The target was an acetyltransferase (GNAT) domain-containing protein from Actinomycetes.

Target sequence: MGNVIGEAVLNEWDEDNESCSFRISFVPGAHGRGLGTEATRLIVGYGFEKLELHRVSLKVYAFNPRARRAYEKVGFAPEGVLRDALLWAGERVDAVVMSILAPEWFQHRGRPERAAVAR

Starting minibinder: MSVIERQKRFLKRNGIDRDFDEDDPDVKLVDILIEKKGRKQLISILELREDGKKTNVAVTIEELN

Predicted starting complex, target first:
């Protein structure tokens, strides 16, 4: 019998634009074991390969450099900053918007071509 | 509590309050077992559809021993 250590969602579906948002979280003590990067890679890959998404996006708050690094390892690139997006512990915190696109996913995985679909 | 019940609660916290069960034709379940460095994790993926359209994917990650 296993213990739940994390959860993730692909939500805010935009079927016409083939895009969604991603979020993942882990219980305390489950961080720092490479699991975040690996789980993110698998779920995002599922989104591109099985669900035919073109774009997956997320927000990562400035106080969370570990998560940002994990997203960069998966292939997410920053595309903007939401200034003062969160009031946390009495401080205003920026959020970085990051995204990964289907062509980048398939190239990042070493595939020379994508399902014969033009960009 | 079952995996699908956990996934329903997670979806609800994210603004998706849908009533469904494992036998619903709008629900697809996929399990992926991963083993690395002697650790085993089960990634349970729930695809939720509405009128044939994809709407959400909920994922639960469990550490097995």
């Amino acid at each position: 019998m296993g213990n739940v250590i994390g959860e993730a969602v692909l939500n805010e579906w935009d079927e016409d634009n083939e895009s969604c948002s991603f979020r993942i979280s882990f219980v305390p003590g489950a961080h720092g074991r490479g699991l975040g990067t690996e789980a993110t890679r698998l779920i995002v890959g599922y989104g591109f390969e099985k669900l035919e998404l073109h774009r997956v996006s997320l927000k990562v708050y400035a106080f969370n450099p570990r998560a940002r690094r994990a997203y960069e390892k998966v292939g997410f690139a920053p595309e903007g900053v939401l200034r003062d997006a969160l009031l946390w512990a009495g401080e205003r915190v920026d959020a970085v918007v990051m995204s990964i696109l289907a062509p980048e996913w398939f190239q990042h995985r070493g595939r020379p071509e994508r399902a014969a679909v033009a960009r | 509590m079952s995996v699908i019940e956990r996934q329903k609660r997670f979806l609800k916290r994210n603004g998706i309050d849908r009533d469904f069960d494992e036998d619903d034709p709008d629900v697809k379940l996929v399990d992926i077992l991963i083993e690395k460095k002697g650790r085993k994790q089960l990634i349970s993926i729930l695809e939720l559809r509405e009128d044939g359209k994809k709407t959400n994917v909920a994922v639960t990650i469990e550490e097995l021993n």

Every structure and binding outcome described here was computed, not measured.

## Round 1: K54F

Lys54, in the binder's third strand, lay against target Trp13 and Leu51. With phenylalanine there, predicted binding was essentially unchanged, and the starting design remained the parent. The ring kept both neighbors and reached target Cys20, but the added hydrophobic surface brought no net benefit.

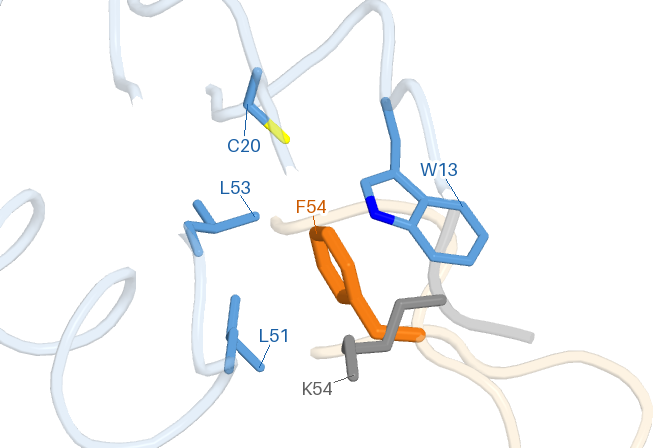
K54F beside target Trp13, Cys20 and Leu51, with the old side chain gray, the new one orange and target residues blue. The close-ups each come from a single predicted structure, whose polar contacts are dashed; the text goes by what most predictions agree on, which may be fewer bonds.

## Round 2: N56Y

Asn56, further along that strand, only grazed the target from Leu10 to Trp13. The calculation had no preference for tyrosine, so asparagine stayed. The larger side chain merely brushed target Leu10 and Asn11, apparently finding nowhere to settle.

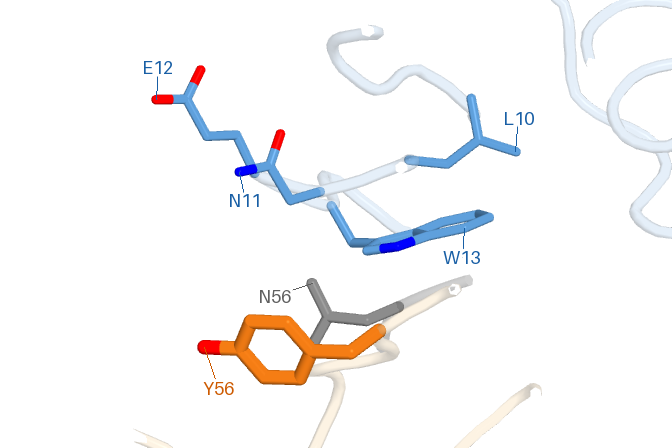
N56Y with target Leu10, Asn11, Glu12 and Trp13.

## Round 3: I61L

Binder Ile61 made main-chain hydrogen bonds with target Ile5 and Gly6 and also touched Phe26. Leucine performed comparably in silico and was not adopted. It preserved the backbone pairing while trading packing against target Ile5 for Ile24 and Ala39, suggesting that this hydrophobic pocket accepted either shape.

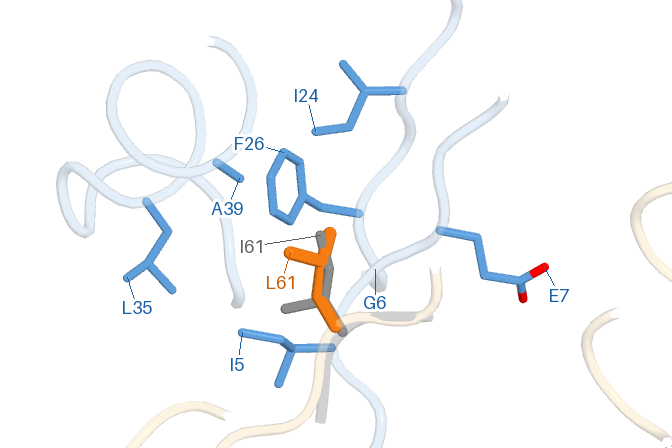
I61L among target Ile5, Gly6, Ile24, Phe26 and Ala39.

## Round 4: E62R

Near the end of the binder's third strand, Glu62 rested on target Asn3 and Val4. Reversing its charge was predicted to boost binding, and E62R entered the parent. Arginine touched the same residues, so the contacts did not explain the gain. Removing a negative charge may have helped, since the target's N-terminal region is rich in acidic residues.

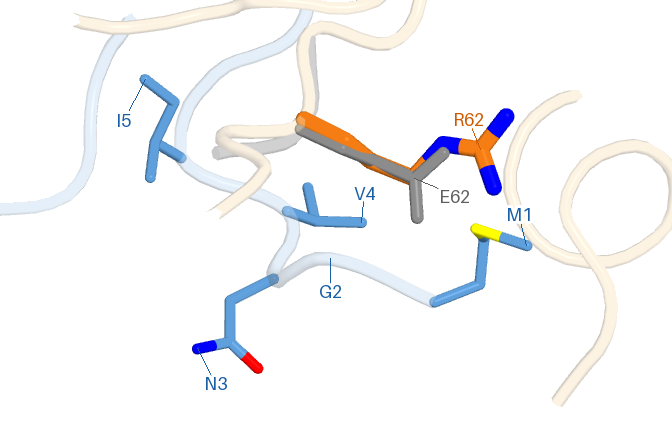
E62R alongside target residues Met1 through Ile5.

## Round 5: K36F

Lys36, in the binder's first strand, leaned on target Glu38. The phenylalanine variant outperformed the parent in silico and replaced it. Its ring spread across target Arg33, Gly34, Leu35 and Glu38, while binder Lys37 gained a hydrogen bond to the Arg33 backbone. Glycine leaves the main chain exposed, and a flat ring probably covered this junction of loop and helix better than a flexible lysine.

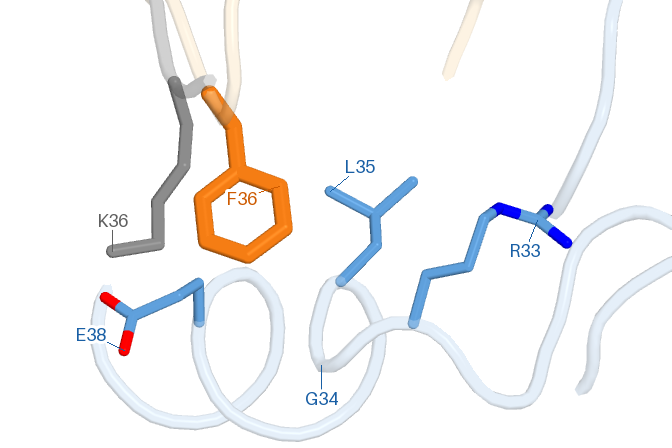
K36F with target Arg33, Gly34, Leu35 and Glu38.

## Round 6: K54V

In this parent, Lys54 contacted target Trp13 and Leu51 and held Glu15 through a salt bridge and a backbone hydrogen bond. Predicted binding was stronger with valine, which was carried forward.

Of those partners Val54 kept only Trp13, but binder Lys53 took over the salt bridge, and binder Asn56 gained a hydrogen bond to target Asn11. Side chains branched at the β-carbon favor extended backbones, so valine may have steadied the strand and positioned its neighbors. That would also fit the neutral result for phenylalanine, which is hydrophobic but lacks this branching, although it was tested in an earlier parent.

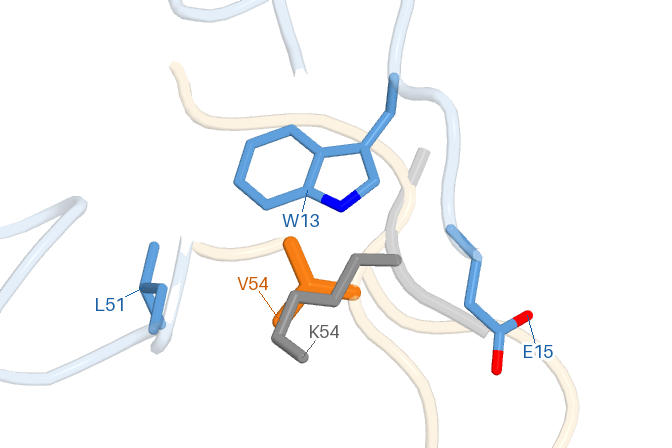
K54V near target Trp13, Glu15 and Leu51.

## Round 7: F10V/K37D

Phe10, in the binder's first helix, covered target Glu7, Ala8 and Val9, while Lys37, in a binder loop, hydrogen-bonded to the backbone of target Arg33. Changing them to valine and aspartate, respectively, was favored by the calculation, and both mutations were kept.

Val10 touched only Glu7, Asp37 had no lasting target contact, and binder Asn14 now reached Val9. The smaller residue may have let the helix settle differently, or aspartate may have suited the loop. Neither mutation was tested alone, so the credit could not be assigned.

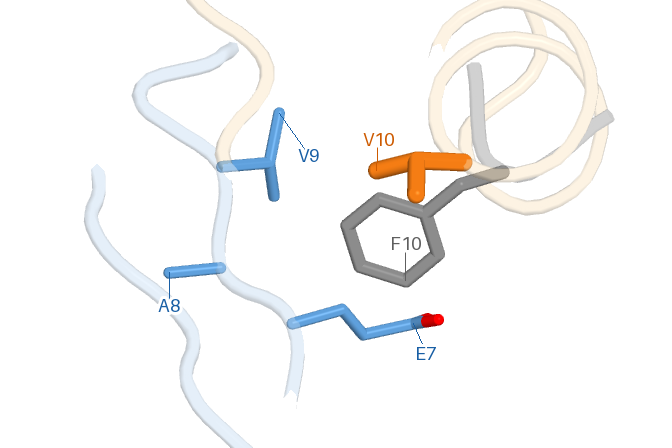
F10V with target Glu7, Ala8 and Val9.

## Round 8: T60L

Thr60, in the binder's third strand, sat against target Val4. Leucine was expected to enhance affinity and became part of the parent. It met the same valine, and neighboring binder Ile61 picked up a contact with target Ile24. A larger, fully nonpolar side chain plausibly matched Val4 better than threonine with its hydroxyl.

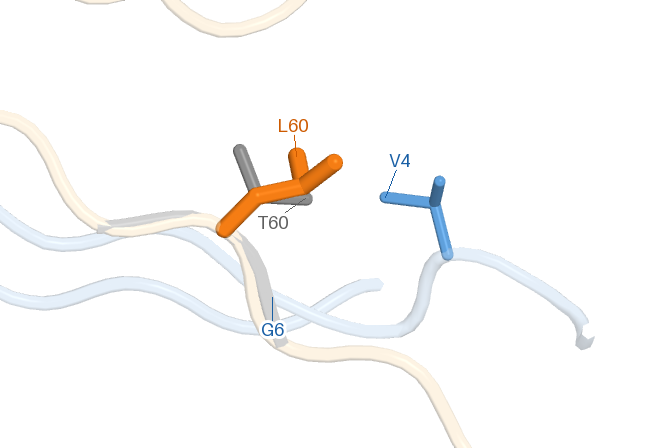
T60L beside target Val4 and Gly6.

## Round 9: E63R

Binder Glu63 paired its backbone with that of target Asn3, touched Ile5 and formed a salt bridge with Arg33. Arginine left predicted binding about level, so glutamate was retained. The backbone pairing and Ile5 contact survived, and a new hydrogen bond to the main chain of target Ala30 may have offset the lost salt bridge.

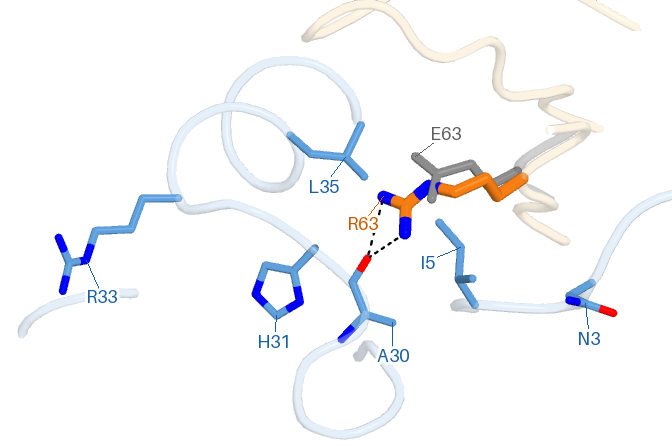
E63R with target Asn3, Ile5, Ala30 and Arg33.

## Round 10: I32V

Ile32, in the binder's first strand, met Leu42 on a target helix. Shortening it to valine made no appreciable difference to the calculation, and the parent stood. Valine still reached Leu42, so the extra methyl group seemed dispensable.

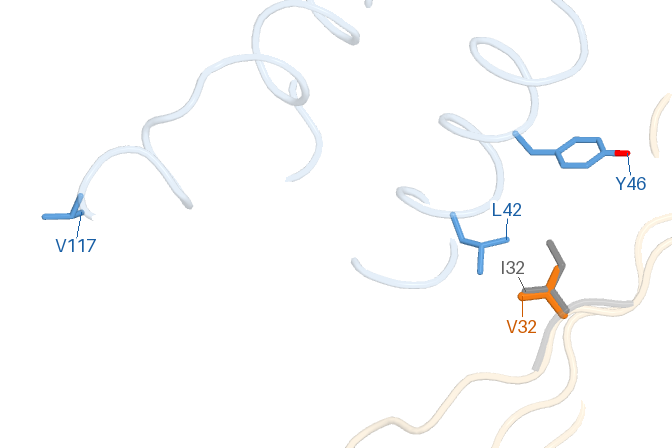
I32V near target Leu42, Tyr46 and Val117.

## Round 11: N65F

The binder's C-terminal Asn65 made only glancing contact with target Asn3. Phenylalanine was predicted neither to boost nor to diminish binding and was set aside. The ring found no stable partner, perhaps because the chain end was too mobile.

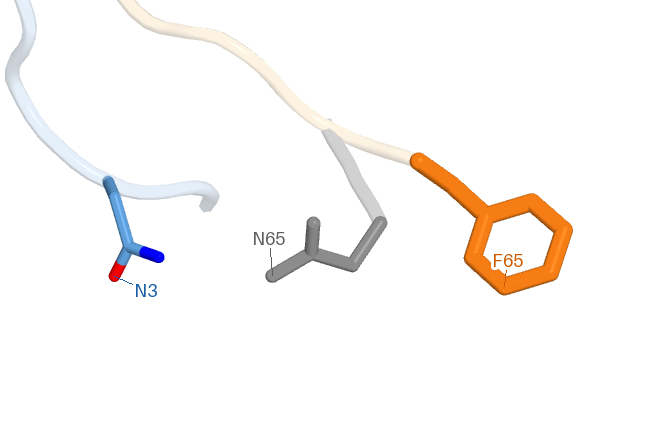
N65F and target Asn3.

## Round 12: R62S

Binder Arg62 lay along target Asn3 and Val4 and by now also hydrogen-bonded to the Met1 backbone. The serine variant matched the parent in silico without displacing it. Serine touched only target Gly2, and binder Leu60 lost its contact with Val4. Tolerance of these losses suggested that E62R had helped mainly by removing glutamate, and that direct contact with Val4 might not be the whole explanation for T60L.

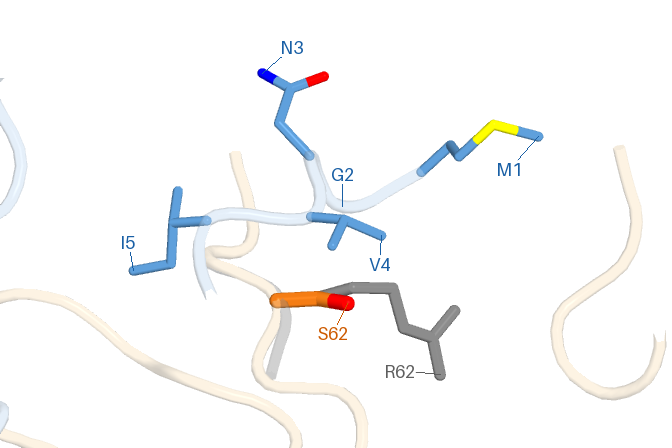
R62S with target Met1, Gly2, Asn3 and Val4.

## Round 13: E63V

This mutation replaced binder Glu63, the partner of target Asn3, Ile5 and Arg33, with a small nonpolar residue. Expected affinity hardly moved, and the parent was kept. Valine maintained the backbone bond to Asn3 and the contact with Ile5, but could form no salt bridge. With acidic, basic and nonpolar residues all comparable here, that bridge probably contributed little.

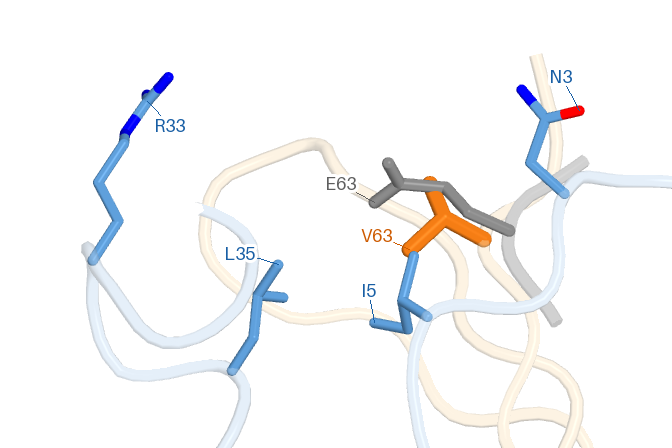
E63V among target Asn3, Ile5, Arg33 and Leu35.

## Round 14: V54I

Binder Val54 had target Trp13 as its only steady partner. The calculation rated isoleucine about equally, so valine stayed. Isoleucine extended to target Leu51 without evident benefit, consistent with β-branching mattering more than reach at this position.

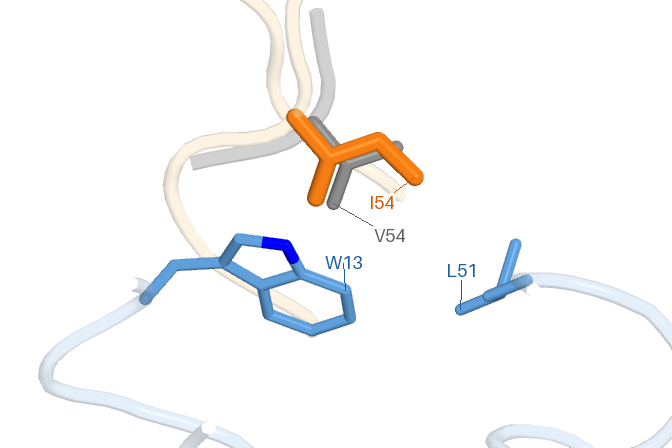
V54I beside target Trp13 and Leu51.

## Round 15: A58W

Ala58, midway along the binder's third strand, made slight contact with target Ala8. Predicted binding was far weaker with tryptophan, and the mutation was discarded.

The indole lay on target Val9, while the binder's helix lost part of its hold: Val10 left target Glu7, and Asn14 lost both its contact with target Val9 and its backbone hydrogen bond to Asn11. The bulky ring most likely wedged into space that the helix needed to approach the target strand.

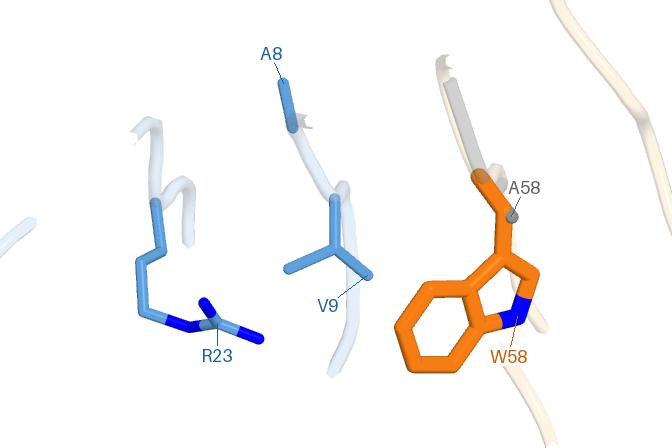
A58W with target Ala8, Val9 and Arg23.

## Round 16: V57L

Binder Val57 paired through its main chain with target Leu10 and nestled against that residue and Trp13. Leucine was neutral in silico and was not taken forward. It held on to Leu10 and exchanged Trp13 for target Tyr46 and Leu51, apparently an even trade within one hydrophobic patch.

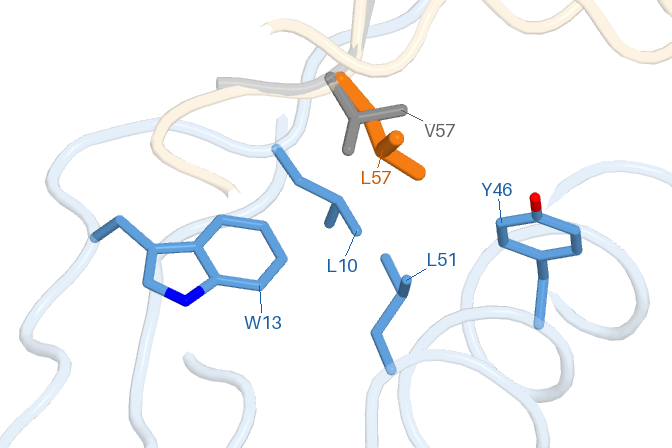
V57L among target Leu10, Trp13, Tyr46 and Leu51.

## Round 17: N65L

Binder Asn65, still only skimming target Asn3, was changed to leucine. No shift in affinity was expected, and asparagine remained. Like phenylalanine, leucine made no persistent contact, suggesting that the terminus had no useful hydrophobic site within reach.

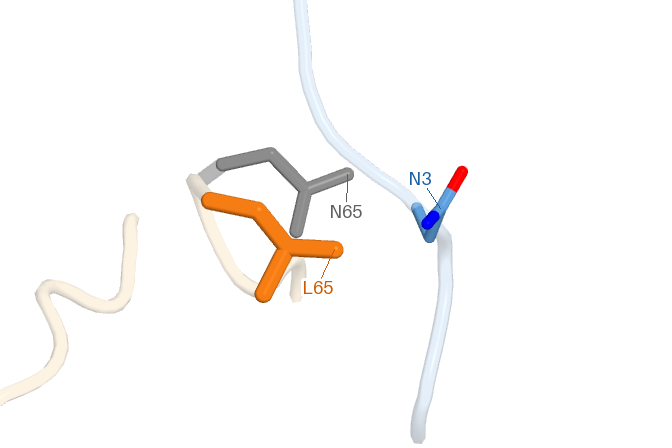
N65L near target Asn3.

## Round 18: T55R

Thr55, in the binder's third strand, lay at the fringe of target Trp13. Predicted binding was much the same with arginine, leaving the parent in place. Arg55 formed a salt bridge with target Glu15, but binder Asn14 and Asn56 lost their hydrogen bonds to target Asn11. The gain and losses may have canceled.

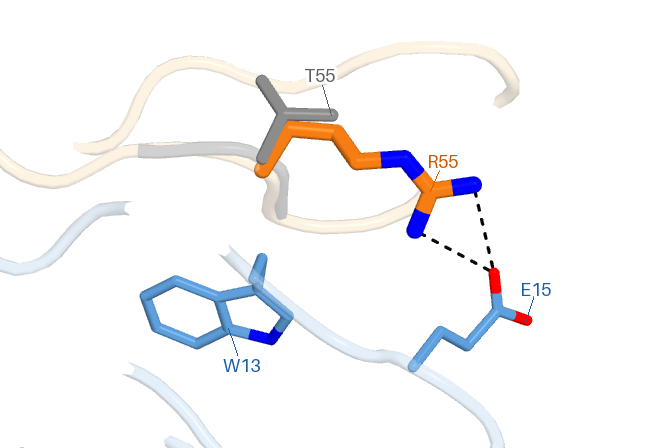
T55R with target Trp13 and Glu15.

## Round 19: F36H

Binder Phe36 covered target Arg33, Gly34, Leu35 and Glu38. Histidine was neither favored nor disfavored by the calculation, so phenylalanine was retained. The imidazole stayed over Gly34 and Leu35 and hydrogen-bonded to the backbone of Arg33 and Leu35. Either ring appeared to suit the site, with polar bonds perhaps compensating for histidine's smaller footprint.

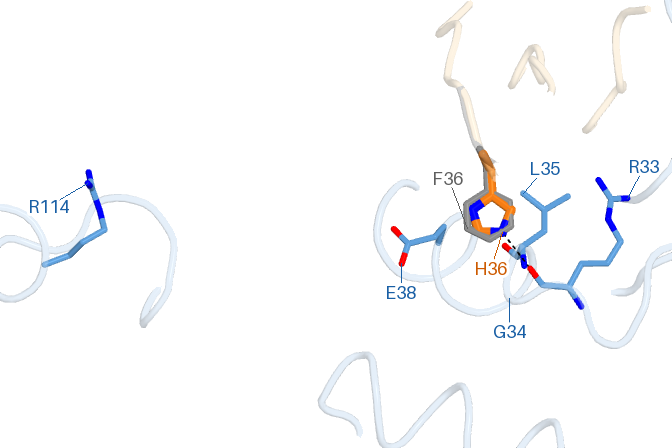
F36H beside target Arg33, Gly34, Leu35 and Glu38.

## The best design and what the predictions favored

The best design was the parent established in round 8, carrying F10V/K36F/K37D/K54V/T60L/E62R. It outperformed the starting design in silico by a wide margin, and its interface was modeled with confidence.

Final sequence: MSVIERQKRVLKRNGIDRDFDEDDPDVKLVDILIEFDGRKQLISILELREDGKVTNVAVLIRELN

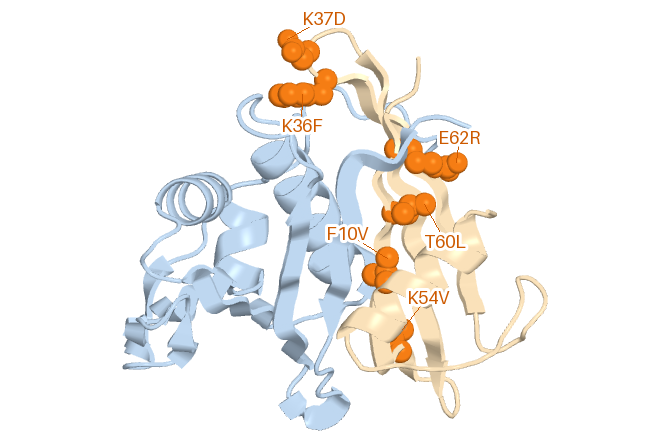
The whole final complex, with the target pale blue, the binder pale orange and side chains that differ from the start shown as orange spheres.

The predictions favored a binder that extended the target's β-sheet, with the backbones of Val57, Val59, Ile61 and Glu63 pairing along the target strand from Leu10 to Asn3. Medium-sized aliphatic side chains suited this core: binder position 57 met target Leu10, position 59 met Ala8 and Ile43, and position 61 met Ile24 and Phe26. Binder Val30, Ile32, Ile43 and Ile45 covered Leu42 and Tyr46 on the target helix. The binder's own helix supplied polar contacts, from Arg13 to target Glu7 and from Asn14 to target Asn11 and Arg23. Many of these binder positions were never varied, so their roles were inferred from the model alone.

Around that core, the calculation preferred a flat ring at binder position 36 over target Gly34 and Leu35, a β-branched hydrophobic residue at 54 beside target Trp13, leucine over threonine at 60, and arginine or serine in place of glutamate at 62. Binder Val10 and Asp37 were supported only as a pair. Position 63 tolerated very different side chains, and larger residues at 55, 56 and 65 added nothing. The clearest thing to avoid was bulk at 58, where the predictions strongly favored alanine over tryptophan, probably because it left room for the binder's helix to lie against the target.